# A minibinder against Cu-Zn superoxide dismutase

The starting design is a helical minibinder of 68 residues that rests its second and third helices on a surface made mostly of loops. Its target is a Cu-Zn superoxide dismutase from Alphaproteobacteria.

Target sequence: MRNLVIGSLLLGLGACATPAERPPGATAGITDPSGRVVARASLRQAPGGIAVHVEAGGLPAGTYGVHLHAVGRCEPPAFASAGGHWNPTGRQHGRDNPAGAHLGDLPNLVVGGDGRGVSDFTVAGGMLAGGGANVLLDADGAALVIHAQADDYRTDPSGNSGARIACGTIAPA

Starting design: QRSRDYTPIEEEFYDYTAQTVADIQRQGRPFTNRNFADFQVEMVKRYPDANLTDDAFEEIRDDVLRAL

Folding the sequences together gives this model.
Amino acid sequence: MRNLVIGSLLLGLGACATPAERPPGATAGITDPSGRVVARASLRQAPGGIAVHVEAGGLPAGTYGVHLHAVGRCEPPAFASAGGHWNPTGRQHGRDNPAGAHLGDLPNLVVGGDGRGVSDFTVAGGMLAGGGANVLLDADGAALVIHAQADDYRTDPSGNSGARIACGTIAPA
Amino acid sequence: QRSRDYTPIEEEFYDYTAQTVADIQRQGRPFTNRNFADFQVEMVKRYPDANLTDDAFEEIRDDVLRAL
């Protein structure tokens, strides 16, 4: 009687490629066309969407439109490389527009006389990273753009918010 | 249908964008946000004195996509 020693445990490669999980956080340094940082953003995945915090530290007093843009590039002076507003749902601009909003439509940033302002907002139904619909950090990345004028929350395509005055590429933290 | 009357340079941008979108679609490729951003960058470089606004670019893009 011959002993068959069965030493064939092929350990299956437990390379679970954990999906390249974007951490639940991302940040942007938001610069004017000269490269001066005028605001910072932090983004976190929350259960109901993307929590976005924007903090200005170098803008004149005023009210500024703020939007997520669909391409993670911030080439000065025009920041055209950021593309259009982030709009995976194909809606019009504006939370007060019956056909709106873009998922990238953020509240205005109000900056006081000391050059400071803060905005906090949750993009309902947005996903910061991963596969599927409504993902902000897809293959094109994303940018946060500050506009010269206040968003009126209604008028397609940008709420009459005017020129792009600052831009930040959104990067995983 | 267009959202408003265009200037002559805006008409050129519309025609360029519509032709490029149609060409990409004929190749069986999707039109992407990066494709549009690259066209917008090219138009800013080509017409630096035209003062094309950000809103004009987005309106024209949306008008092209509606027409397809």

On the binder's second helix, Asn33 lies against target Ala70, while Ala37, Gln40 and Val41 cover a patch formed by target Val71, Ala80 and Ser81. Binder Asp38 makes a salt bridge to target Arg73, and binder Arg34 leans on that same arginine, despite their like charges, while pairing with target Asp140. On the third helix, Asp54 pairs with target Arg164. Binder Asp55, Glu58 and Glu59 gather around target Pro157, with Asp55 also hydrogen bonding to target Ser158.

All structures and binding effects described here come from computation, not measurement. Each variant is made from the best design so far, called the template, and compared with it.

1. The D54Y variant is predicted to bind worse and is dropped. Tyrosine still lies against target Arg164 and adds hydrogen bonds to the backbone of target Gly83 and Gly84. However, the salt bridge is gone, and binder Gln40 loses touch with target Ala80. The new contacts apparently do not repay these losses.

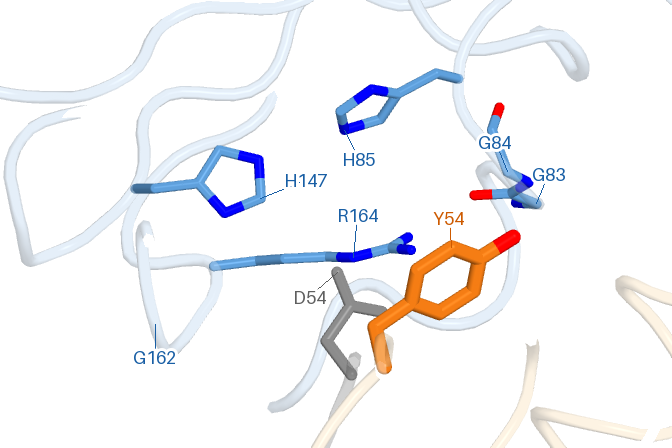
D54Y near target Gly83, Gly84 and Arg164, with the old side chain in gray, the new one in orange and target residues in blue. Each close-up shows one of several predicted models, with close polar atoms joined by dashes; the text follows the consensus of the predictions, so the two can differ.

2. With E58R in place, the binder is predicted to fall far short of the template. Glu58 rests on target Pro157, whereas the variant cannot be placed reliably on the target. A longer side chain of opposite charge may suit this site poorly, but no contacts are available to confirm that.

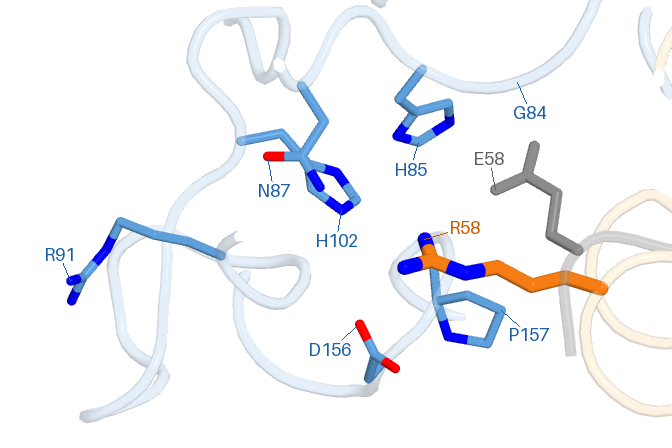
E58R near target His85, Arg91, Asp156 and Pro157.

3. Introduced into the second helix, R34W is a large setback for predicted binding. The flexible arginine runs alongside target Arg73 and pairs with Asp140; with tryptophan, no dependable binding arrangement emerges. A broad, rigid ring may be hard to accommodate here.

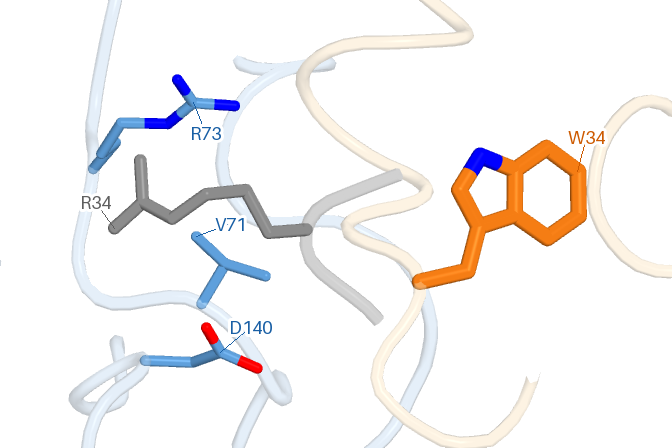
R34W laid onto the template's pose, beside target Val71, Arg73 and Asp140.

4. The R34Y variant is also dropped, with far worse modelled binding. Tyrosine has a hydroxyl that could in principle bond to target Asp140, yet the binder again finds no well-defined position. Both results suggest that aromatic bulk fits badly, although neither separates that from the loss of arginine's contacts.

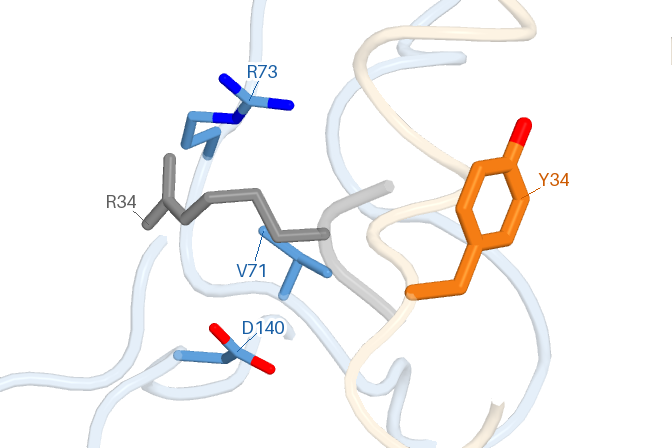
R34Y superposed on the template's pose, with target Val71, Arg73 and Asp140.

5. With Q40K in place, the binder is expected to underperform the template by a wide margin. Neutral Gln40 lies on target Ala80, while the lysine variant has no clear placement. Positive charge may be unwelcome on this small nonpolar patch, with target Arg164 nearby.

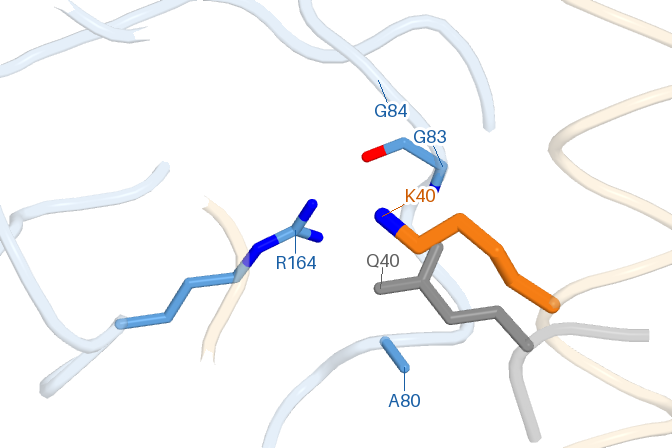
Q40K near target Ala80, Gly83, Gly84 and Arg164.

6. In the third helix, D55E is a neutral change for predicted binding, and the template keeps Asp55. The longer glutamate still touches target Pro157 and lies against Ser158, but trades the hydrogen bond to Ser158 for one to the backbone of target Ser161. The exchange seems roughly even.

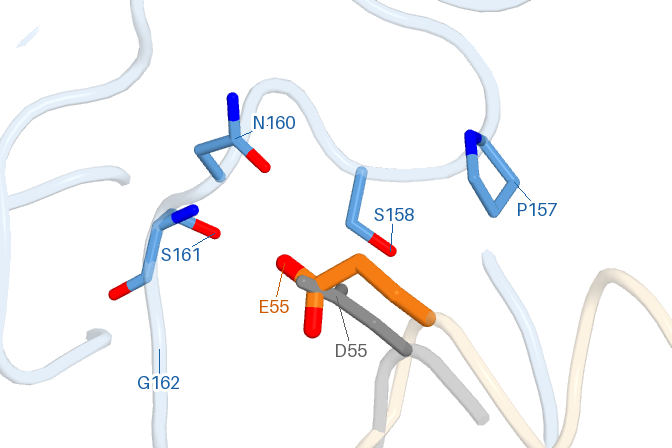
D55E beside target Pro157, Ser158 and Ser161.

7. The D54Q variant is computed to bind far worse and is set aside. Glutamine is polar but lacks the charge with which aspartate pairs with target Arg164, and the binder's position becomes uncertain. Together with D54Y, this points to the salt bridge as an anchor.

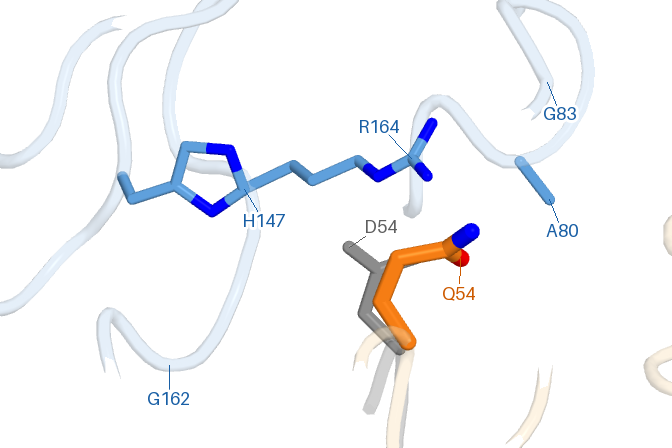
D54Q near target Gly83, His147 and Arg164.

8. Carrying A37I, the binder falls far below the template in predicted binding. Alanine's methyl group sits against target Val71 and Ser81, and the isoleucine variant yields no trustworthy complex. The helix probably approaches too closely here to admit a larger, branched side chain.

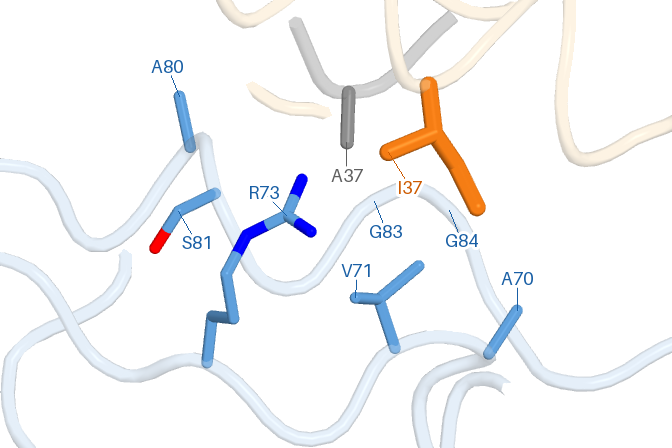
A37I among target Ala70, Val71, Ala80 and Ser81.

9. Introduced into this binder, Q40M is an improvement for predicted binding, and the variant becomes the template. Methionine keeps glutamine's contact with target Ala80 and extends to Gly83. A flexible, uncharged, nonpolar chain plausibly suits this alanine and glycine surface better than either an amide or the lysine tried earlier.

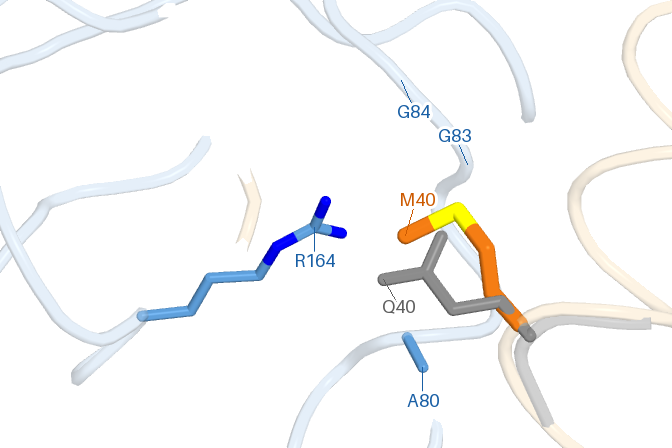
Q40M beside target Ala80, Gly83 and Gly84.

10. The variant combining T32V and D38E is predicted to bind worse and is dropped. Binder position 32, in a loop, only grazes target Asp140 as either residue. Glu38 fails to maintain aspartate's salt bridge to target Arg73. Binder Arg34 also loses its packing against Arg73, and binder Glu58 loses a contact it makes with target His85 in this template. The broken salt bridge is a likely cause, but neither substitution is tested alone.

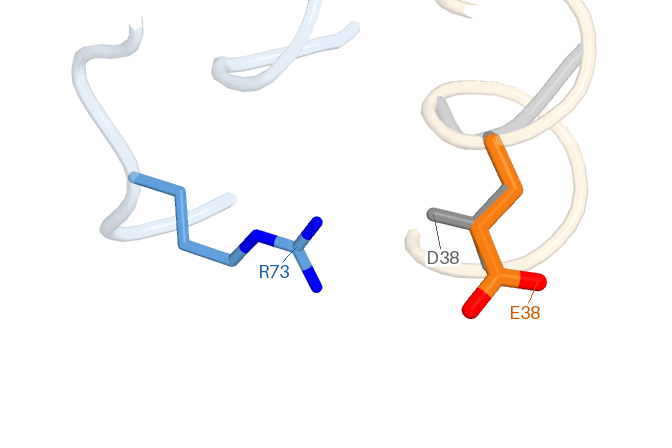
D38E beside target Arg73.

11. With E58F in place, the binder is predicted to outbind the template, which it replaces. In the Met40 template, Glu58 touches target Gly84, His85 and Pro157 and hydrogen bonds to the His85 backbone. Phenylalanine gives up that bond but keeps those neighbours and reaches target Ser158. Binder Asp54 stops packing against target Arg164, though their salt bridge survives. A nonpolar ring spread across these loops seems worth more than the contacts surrendered.

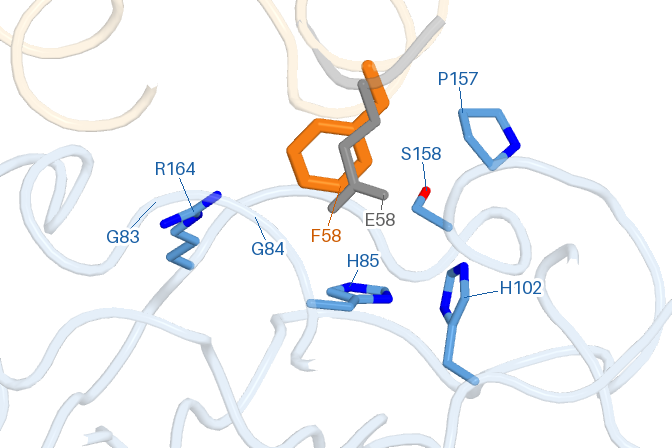
E58F among target Gly84, His85, Pro157 and Ser158.

12. Introduced together, T20R and Q25R improve modelled binding, and both are carried forward. These first-helix positions have no lasting contact with the target before or after substitution. Elsewhere, binder Asp55 gains a hydrogen bond to the backbone of target Ser158. The effect may be indirect; the contacts do not explain how it arises, and neither arginine can be credited alone.

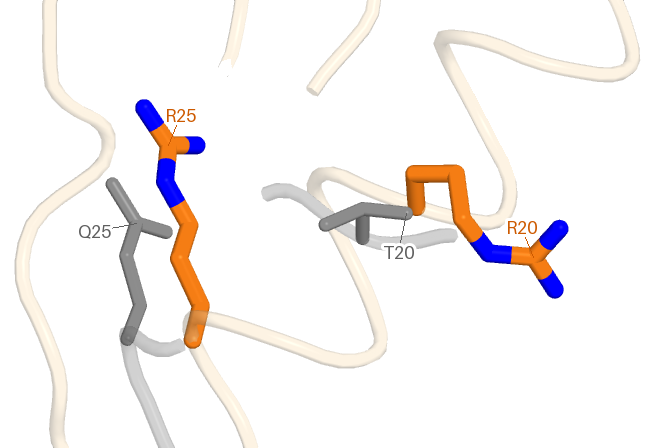
T20R and Q25R, with no target residue close enough to be drawn.

13. The variant with V41D and F58Y is expected to bind worse and is not kept. Val41 covers target Ala80 and Ser81, whereas aspartate touches only Ser81. Tyr58 gains a hydrogen bond to target Arg164 but loses phenylalanine's contacts with His85 and Ser158. Binder Asp55 loses its backbone bond to Ser158, although a potentially repulsive approach of binder Asp62 to target Asp156 also disappears. Reduced packing may explain the result, and either substitution could be responsible.

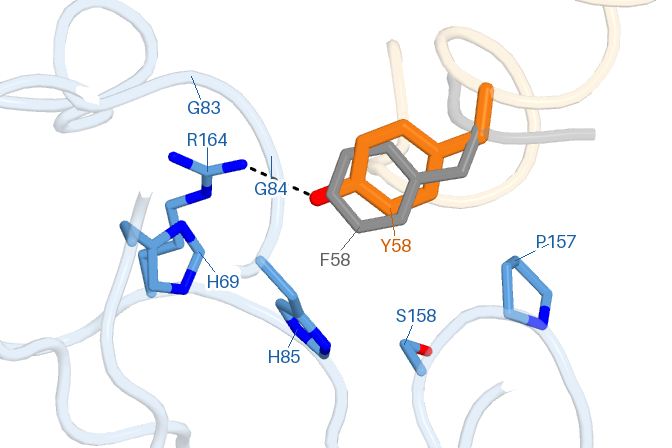
F58Y among target Gly84, His85, Pro157, Ser158 and Arg164.

14. With V44E and F58M in place, the binder is computed to underperform the template. Binder position 44 still touches target Ala78, but now brings a charge to that nonpolar contact. Met58 retains target Gly84, His85 and Pro157 while losing Ser158, and binder Glu59 gains contact with Pro157. The cost could come from the new charge, the missing ring or both.

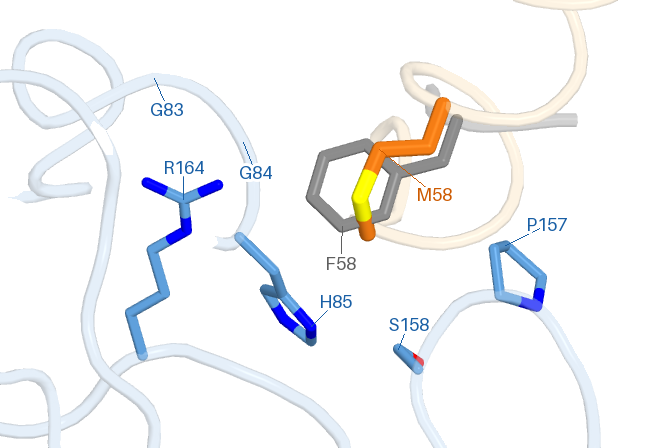
F58M near target Gly84, His85, Pro157 and Ser158.

15. Introduced into this template, R34L is neutral for predicted binding and is not adopted. By now Arg34 lies against target Arg73 without a salt bridge to Asp140. Leucine only brushes target Val71, Arg73 and Asp140, so lost packing may be offset by relief from charge repulsion. This suggests that tryptophan and tyrosine suffered from their shape, though they were tested in an earlier template.

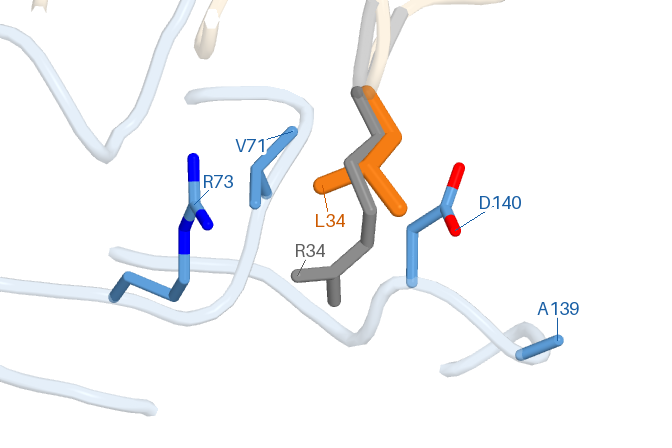
R34L near target Val71, Arg73 and Asp140.

16. The R61L variant is dropped, with weaker predicted binding. On the third helix, Arg61 makes only glancing contact with target Gly84, and leucine has no persistent partner. Binder Phe58 also loses contact with target Ser158. Arg61 may help to seat the nearby ring, since its own contact hardly accounts for the result.

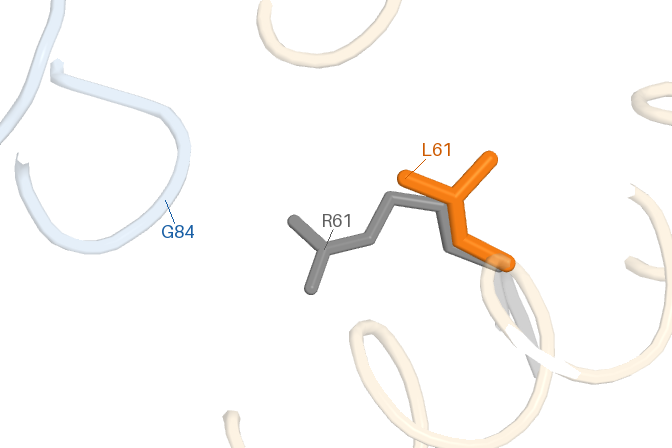
R61L near target Gly84.

17. With D54N in place, the binder is predicted to bind far more weakly than the template. Asparagine nearly matches aspartate in size and shape but cannot form its salt bridge with target Arg164, and no reliable arrangement of the complex is found. This is the clearest indication that the charge itself matters at position 54.

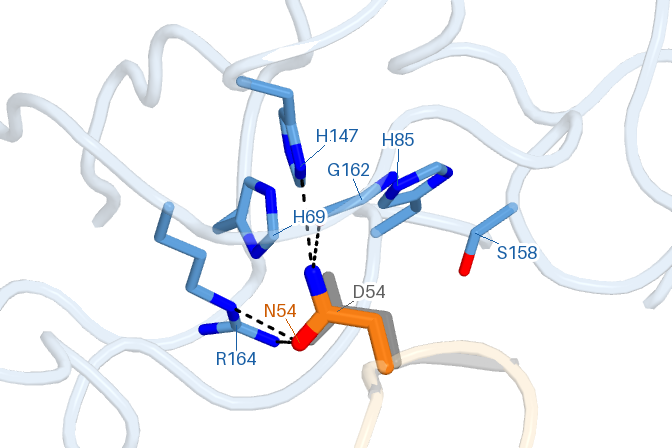
D54N near target His85, His147 and Arg164.

The best design overall is variant 12, which carries T20R, Q25R, Q40M and E58F. It is predicted to bind far better than the starting design, and its interface is modelled with confidence.

Final design: QRSRDYTPIEEEFYDYTAQRVADIRRQGRPFTNRNFADFMVEMVKRYPDANLTDDAFFEIRDDVLRAL

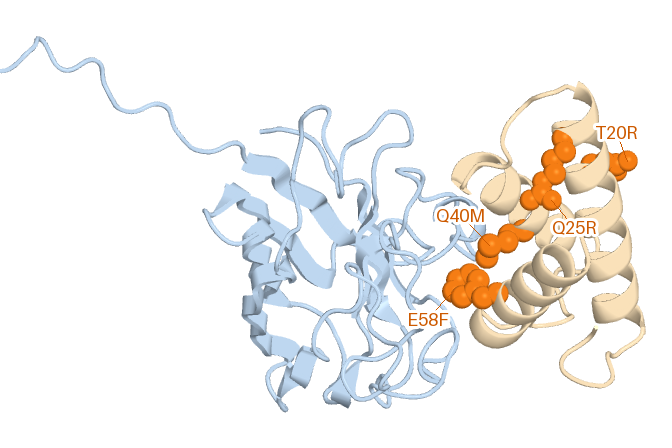
The whole final complex, with the target in pale blue, the binder in pale orange and the side chains changed by T20R, Q25R, Q40M and E58F as orange spheres.

Against this target, the predictions favor a binder that combines acidic anchors with close nonpolar packing. The best-supported anchor is Asp54, opposite target Arg164, where every uncharged replacement tried lowers predicted binding. Asp38 pairs with target Arg73 and seems worth keeping, although the evidence comes from a double substitution. At binder position 55, either aspartate or glutamate can hydrogen bond to the loop containing target Ser158.

For packing, the predictions favor a small residue at binder position 37, methionine at 40 over target Ala80 and Gly83, and phenylalanine at 58 across target Gly84, His85, Pro157 and Ser158. Away from the main contacts, they favor retaining binder Arg61 and adding Arg20 and Arg25 as a pair, while position 34 accepts arginine or leucine. They disfavor aromatic rings at 34, branched bulk at 37 and positive charge at 40 or 58. Less certainly, because these were tested only in pairs, they also disfavor acids in place of binder Val41 and Val44, and tyrosine or methionine in place of Phe58.